# Substitutions in a minibinder against an L,D-transpeptidase domain protein

The surface covered by the binder was a patch of β-strands and adjoining loops, where exposed aromatic side chains lay among charged ones. It belonged to an L,D-TPase catalytic domain-containing protein from the Microgenomates group.

Target sequence: MKNKWRYLGGLLIVVLGVGLGYLSRPKGVECANLGSCSDLPKMVVNNGETGVFAGQEIEVPEISLGDEQLTTKVLGEVANVQAKQIYVSLEKQLLTAYEGETVYLETPISTGKWGRTPPGEYTIWVKMRATRMEGGTGADYYNLPNVPYVMFFYNDKIPKIAGYSLHGAYWHNNFGHAMSHGCVNMRQIDAEKLYNWVSPLTTGTVTYTDAENTGTKVTIF

Starting minibinder, 63 residues: MRTDFSELSEEEKAAYLARAERQFRRYAREHPEEGLTEESLARLLEAIQENPKHADRILAVYR

Predicted starting complex, target first:
């Protein structure tokens, strides 16, 4: 079935095992995690597990879901989207969040290794209190339960299923240096602060955008 | 009010980019430990052009 989705190069003629280069295939969208882009991200908490990062076992913080009841349950307006803007500088590995003309947060972050966090204008479309992230191979393998304060973003070129996000990172302190597989890694305290500030305004452990609760813009440059 | 680079005339665009380049080069001289290269500077000037509504905010990172 998937083989029928190849571009015009799917001719009736016997497929040249070596000749696949005659029709340039479009490059697939890279996923922020090295797993397949087969499913949308999921809210999940896995207390009691250990993580793996860079060949080492990682102590995983526990997450209690009860603390989200402090969020506002009623949205009277959606004006905050225009007043809030996030900038991520790939060159400086720096996040700056603005509310109007005021800097709300400015902090070192860690994006994907060269080229893995594409520049562009993005919109946050869902945020989740926690998820599991797994990917990489060999020395680059990671499996990280309870990744906290996850703010997924997308645009015309990077679809939602690709799983790009800003999130907290409990497994390293190399903020200011690119080392991720594509996501924007933040200190946990900064990720929490940003998470509680961005739109969609929090309504539970998972908050999707809608017509009255739109997503904050992120410009990666 | 922030500049929308795409709304500038061609002469104004050239002047804006020239000022931006001077600012990026000054920043690079003042922060040699950050290792900004000629390629970095070219990339930053491109970022202004690709993100014209955000030109002033891109510059602000290198104040």
């Amino acid at each position: 079935m998937k083989n029928k989705w190849r571009y015009l190069g799917g001719l009736l003629i016997v497929v040249l095992g070596v000749g696949l280069g005659y029709l340039s295939r479009p490059k697939g969208v890279e996923c922020a995690n090295l797993g397949s882009c087969s499913d949308l991200p999921k809210m999940v908490v896995n207390n009691g597990e250990t993580g793996v990062f860079a060949g080492q076992e990682i102590e995983v913080p526990e997450i209690s879901l009860g603390d989200e009841q402090l969020t506002t349950k009623v949205l009277g307006e959606v004006a905050n989207v225009q007043a809030k803007q996030i900038y991520v500088s790939l060159e400086k590995q720096l996040l700056t969040a603005y509310e109007g003309e005021t800097v709300y947060l400015e902090t070192p972050i860690s994006t994907g290794k060269w080229g893995r966090t594409p520049p562009g204008e993005y919109t946050i479309w869902v945020k989740m209190r926690a998820t599991r992230m797994e990917g990489g191979t060999g020395a680059d393998y990671y499996n990280l339960p309870n990744v906290p304060y996850v703010m997924f973003f997308y645009n015309d070129k990077i679809p939602k299923i690709a799983g790009y996000s800003l999130h907290g990172a409990y497994w390293h302190n190399n903020f200011g240096h690119a080392m991720s597989h594509g996501c924007v890694n933040m200190r946990q305290i900064d990720a929490e602060k940003l998470y509680n500030w961005v739109s969609p305004l929090t309504t539970g452990t998972v908050t999707y955008t809608d017509a009255e609760n739109t997503g904050t813009k992120v410009t990666i440059f | 009010m922030r500049t929308d680079f795409s709304e500038l005339s061609e002469e104004e665009k050239a002047a804006y980019l020239a000022r931006a380049e001077r600012q990026f080069r000054r920043y690079a001289r003042e922060h040699p430990e950050e290792g900004l290269t000629e390629e970095s500077l070219a990339r930053l000037l491109e970022a202004i052009q690709e993100n014209p509504k955000h030109a002033d905010r891109i510059l602000a990172v290198y104040r």

Initially, binder residues A47, I58 and V61 rested against target F221, while binder H54 and R57 hydrogen-bonded to target Y87. Binder Y27, V61 and Y62 met target K92.

All structures here, and all gains, losses and ties, were computed rather than measured. Each mutant was compared with the parent sequence, meaning the best design up to that point.

## 1. A60V and Y62E

The thing to know about A60V with Y62E is that the pair greatly weakened the predicted interaction. In the parent's third helix, A60 had grazed target Y98 and Y62 had rested against target K92. The mutant could not be placed reliably, and neither substitution could be blamed alone.

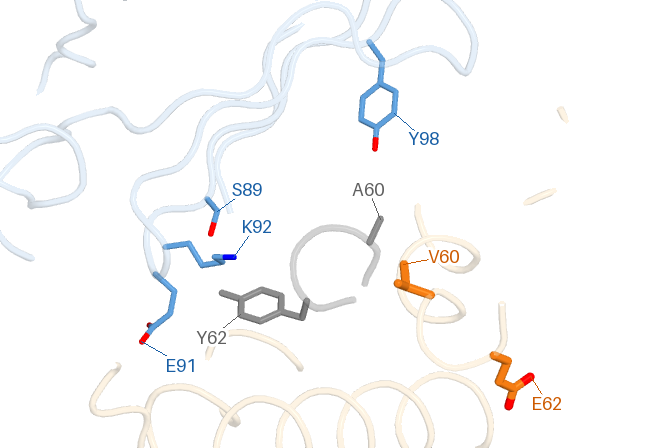
Y62E and A60V overlaid on the parent's pose near target E91, K92 and Y98, with old side chains gray, new ones orange and target residues blue. Each close-up shows one of several predicted models, with close polar atoms joined by dashes; the text goes by what most predictions agree on, which may be fewer bonds.

## 2. E34R and R57E

Note on E34R with R57E: predicted binding fell sharply. Binder residue 34 still only brushed target K92. At binder position 57, glutamate stayed against target Y87 and Y98 but lost arginine's hydrogen bonds to Y87 and the G100 backbone, and its salt bridge to E101. Binder R2 also lost E101, suggesting that this acidic spot disfavored the charge reversal.

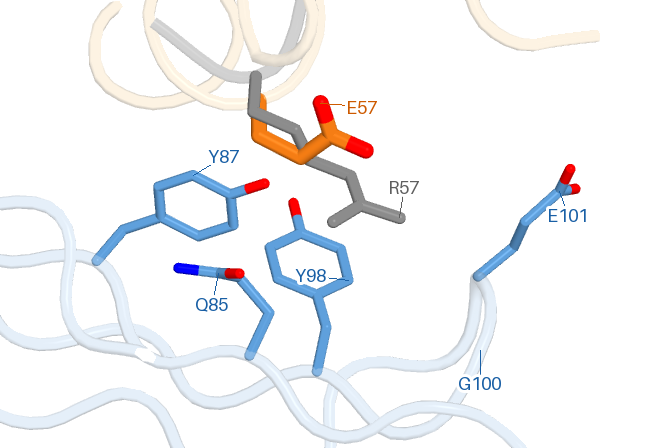
R57E beside target Y87, Y98, G100 and E101.

## 3. R25Y

The R25Y mutant showed improved predicted binding and became the parent sequence. Neither side chain at this first-helix position steadily touched the target, so the effect was presumably indirect. Binder V61 gained contact with target S89 and binder R63 a salt bridge to target E106, while binder L36 left target E91 and binder H54 lost its hydrogen bond to target T219.

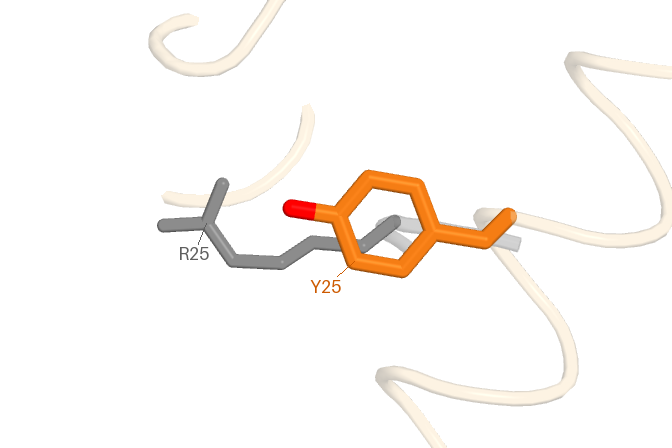
R25Y, with no target residue near enough to draw.

## 4. N51F and K53E

The point about N51F with K53E is that the pair strengthened the modelled interaction, and both were carried forward. In a binder loop, N51 had only skimmed the surface, whereas phenylalanine lay against target P119, G120, E121, T219 and F221. Binder H54 regained its hydrogen bond to target T219. Since binder E53 brought a like charge near target E121, burial of the ring was the likelier benefit, though this mutant did not isolate it.

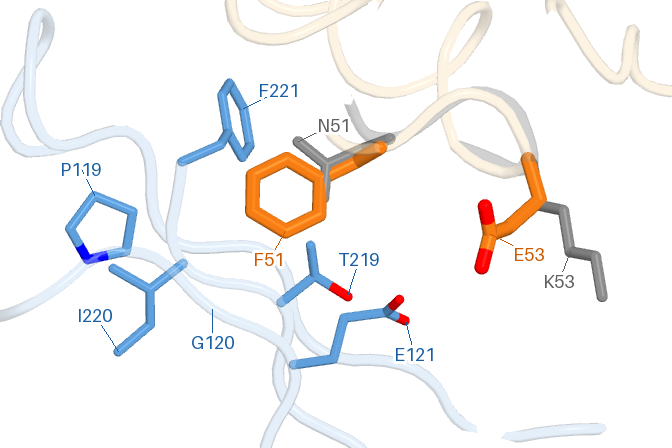
N51F and K53E near target P119, G120, E121, T219 and F221.

## 5. R63I

Note on R63I: predicted binding stayed about level, and the parent was retained. The binder's last residue lost its salt bridge to target E106, while binder L36 returned to target E91. That terminal bridge apparently contributed little.

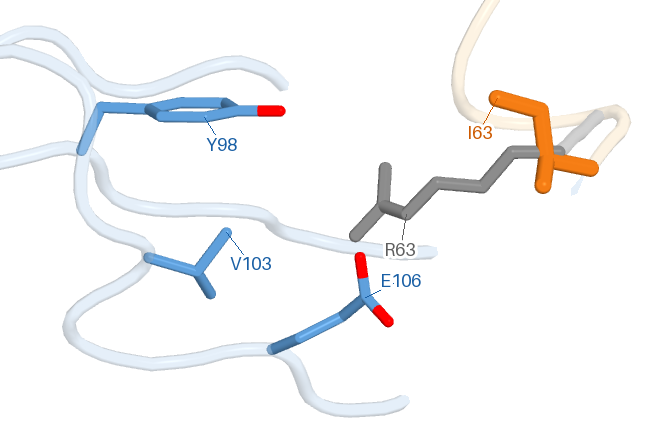
R63I near target Y98, V103 and E106.

## 6. F51R, H54E, R57F and V61E

The F51R, H54E, R57F and V61E mutant showed greatly reduced predicted binding. The replaced residues had covered target Y87, Y98 and F221 and supplied polar bonds across the site. No dependable complex emerged, so the individual costs remained unknown.

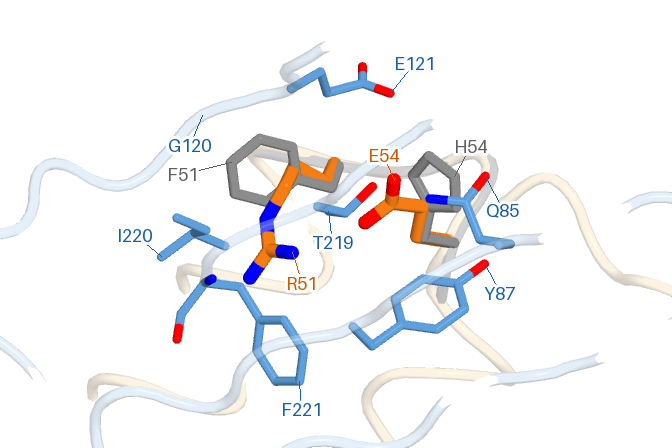
F51R and H54E overlaid on the parent's pose near target Y87, E121, T219 and F221.

## 7. I58M and V61N

The thing to know about I58M with V61N is that the pair weakened the predicted interaction. In the binder's third helix, methionine preserved contact with target F221. Asparagine kept the backbone hydrogen bond to target K92 but lost valine's packing against K92 and F221, suggesting that a polar amide fitted poorly there.

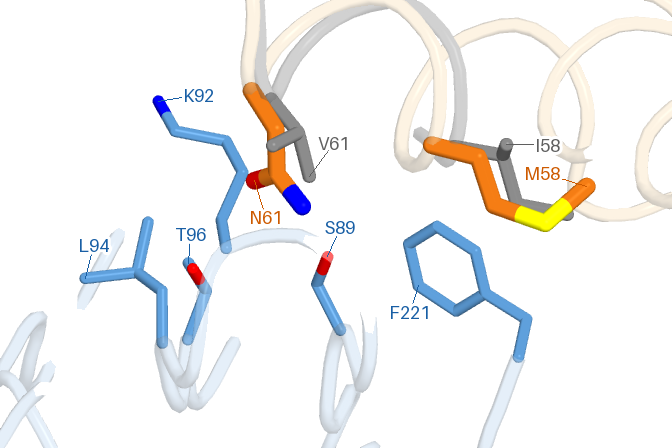
V61N and I58M near target S89, K92, L94 and F221.

## 8. E34D, E46Y, E53K and V61A

Note on E34D, E46Y, E53K and V61A: computed binding dropped steeply. The binder shifted, and its residues 27, 34 and 61 all lost target K92, although alanine still touched target F221. Binder Y46 made no lasting contact. A new salt bridge from binder K53 to target E121 evidently could not compensate.

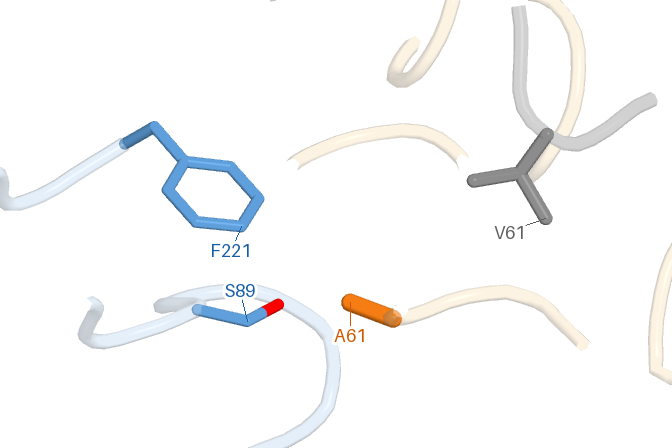
V61A near target S89 and F221, with the old binder overlaid on the new pose.

## 9. E53W

The E53W mutant showed essentially unchanged predicted binding and was not kept. Tryptophan replaced the like-charge pairing with target E121 with a hydrogen bond and packing. Despite this attractive chemistry, the loop position seemed to matter little.

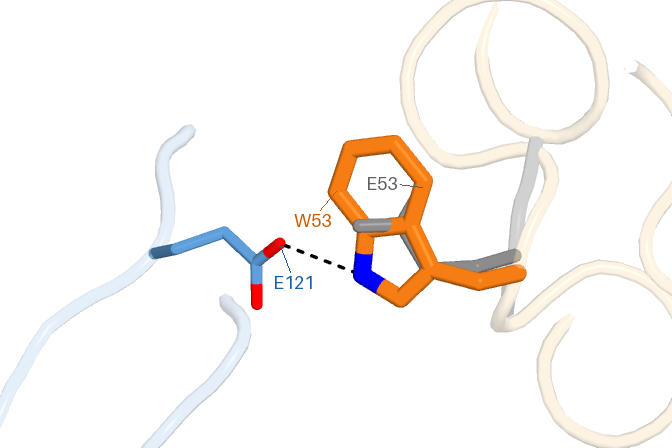
E53W beside target E121.

## 10. H54T and Y62D

The point about H54T with Y62D is that the pair severely weakened the modelled interaction. Binder H54 had hydrogen-bonded to target Y87, E121 and T219, and binder Y62 had leaned on target K92. Shorter side chains plausibly could not reach these partners, but the mutant's placement was too uncertain to tell.

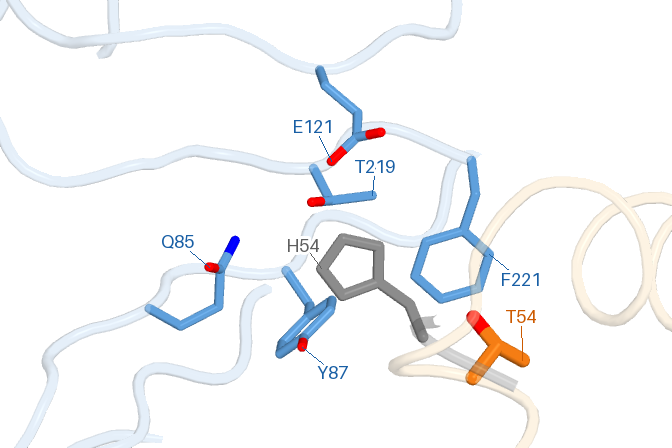
H54T overlaid on the parent's pose near target Y87, E121 and T219.

## 11. E34D

Note on E34D: predicted binding stayed roughly put, and the parent stood. The loop aspartate formed a salt bridge with target K92, while binder V61 lost its backbone hydrogen bond to that lysine. The two effects may have cancelled.

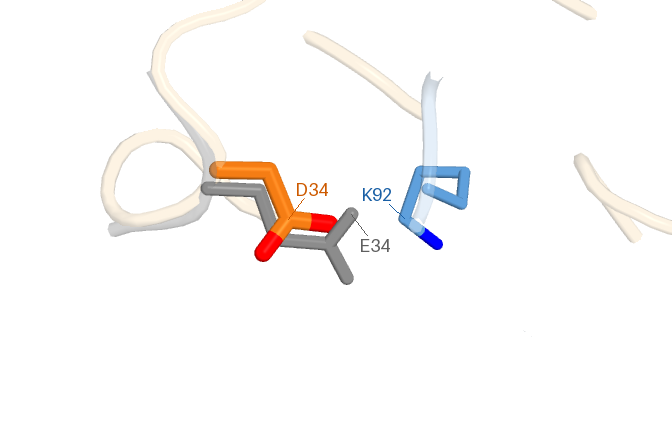
E34D beside target K92.

## 12. F51D and E53K

The F51D and E53K mutant showed much poorer predicted binding. Aspartate gave up the ring's broad packing and put negative charge near target E121. Binder K53 found no stable partner, and binder H54 lost its hydrogen bond to target T219. This supported a role for binder F51, although position 53 had again changed with it.

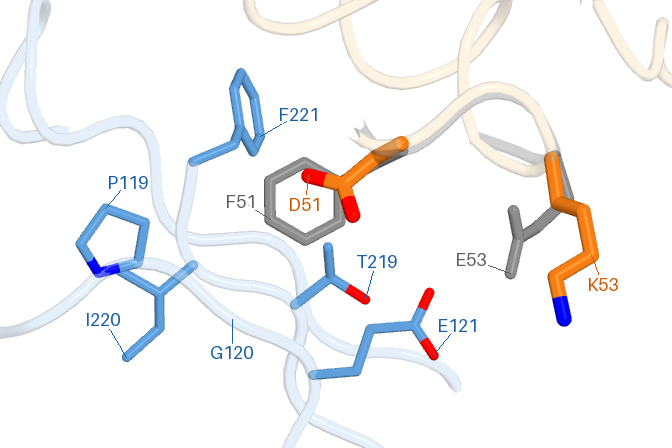
F51D and E53K near target P119, E121, T219 and F221.

## 13. V61E

The thing to know about V61E is that, by itself, it greatly weakened the predicted interaction. Glutamate retained the backbone hydrogen bond to target K92 and contact with target F221, but neither it nor binder Y27 packed against K92. The nearby lysine offered no salt bridge, and partly burying an unpaired carboxylate was probably costly.

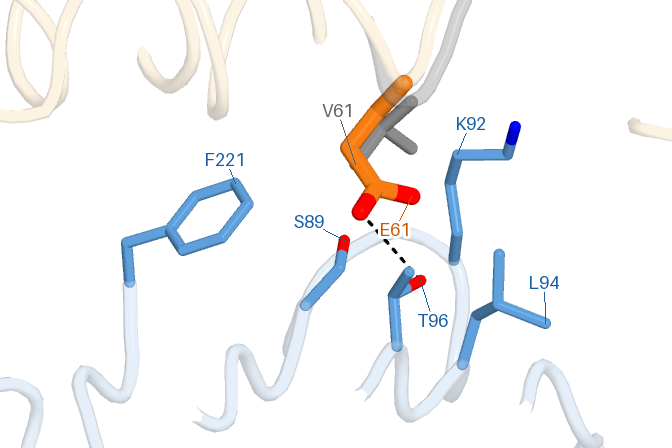
V61E near target S89, K92, L94 and F221.

## 14. I48L, Q49E, E50K and E53K

Note on I48L, Q49E, E50K and E53K: predicted binding went down. Binder positions 48 and 49 remained without steady contacts, binder K50 grazed target P119, and E53K removed the like charge near target E121. These contacts did not explain the decline.

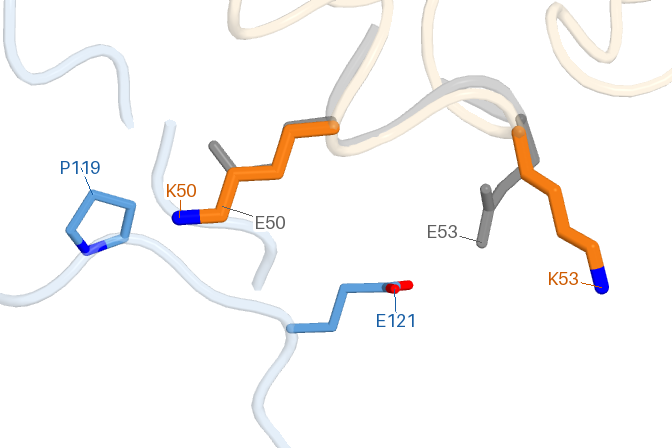
E53K and E50K near target P119 and E121.

## 15. E7K, Y25Q, E46Y and E50R

The E7K, Y25Q, E46Y and E50R mutant showed improved predicted binding and became the parent sequence. Only R50, in the binder's second helix, reached the target, lightly touching its P119 and G120. Such sparse contact left the gain unexplained, and no single substitution could be credited.

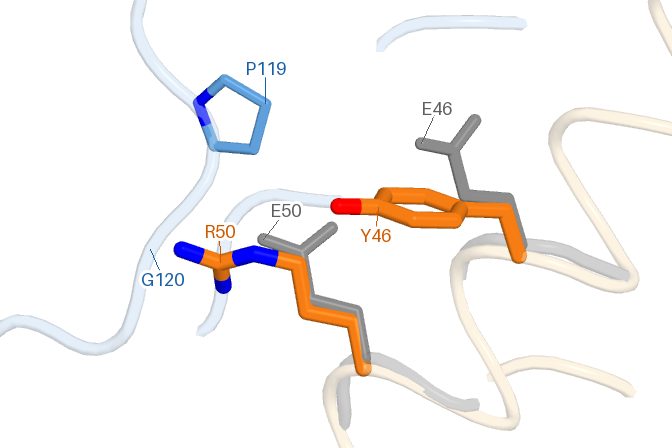
E50R and E46Y with target P119 and G120.

## 16. Y27D, S40H, R50D and V61Q

The point about Y27D, S40H, R50D and V61Q is that together they greatly weakened the computed interaction. Binder Y27 and V61 had held target K92, binder S40 had hydrogen-bonded to target E91, and binder R50 had been peripheral. Disruption around that target loop was plausible, but no trustworthy bound arrangement was found.

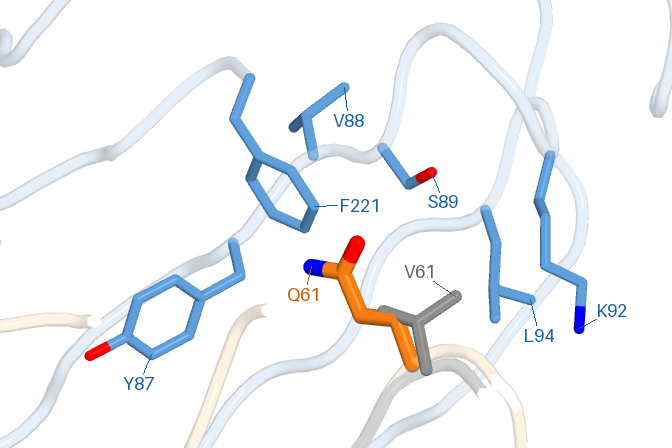
V61Q overlaid on the parent's pose near target S89, K92 and F221.

## 17. R63Y

The R63Y mutant showed about the same predicted binding and was not adopted. Like isoleucine earlier, tyrosine lost the salt bridge to target E106 and made no lasting contact, again suggesting that the bridge was dispensable.

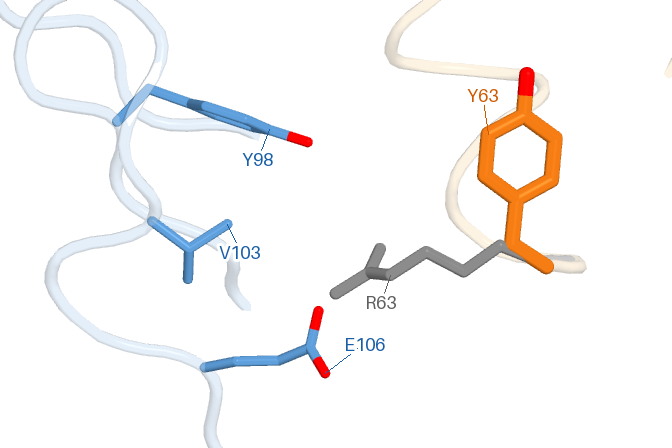
R63Y near target Y98, V103 and E106.

## What the target wanted from a binder

The best design was mutant 15, predicted to bind far better than the start, from which it differed by E7K, R25Q, E46Y, E50R, N51F and K53E. Its interface was modelled with confidence.

Final sequence: MRTDFSKLSEEEKAAYLARAERQFQRYAREHPEEGLTEESLARLLYAIQRFPEHADRILAVYR

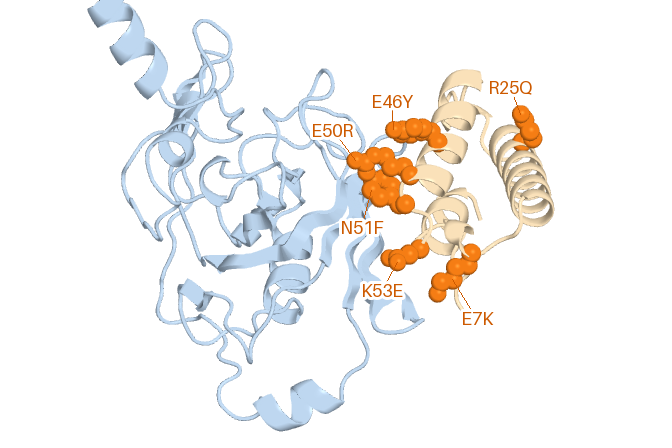
The final complex, with the target pale blue, the binder pale orange and side chains differing from the start as orange spheres.

The predictions favored nonpolar cover for target F221, provided by binder A47, I58, an aromatic ring at 51 and valine at 61. They also favored keeping binder H54 and R57 as hydrogen-bonding partners around target Y87, with the arginine paired to target E101, and binder Y27, S40 and Y62 against the target's E91–K92 loop. Of these positions, only 61 was tested alone, so the other preferences were inferred from contacts and combined substitutions.

Binder position 63 tolerated uncharged replacements, 53 accepted tryptophan and 34 accepted aspartate. The predictions argued most directly against glutamate at binder position 61 and, more tentatively, against polar amides or alanine there and acidic side chains at 51, 54, 57 and 62.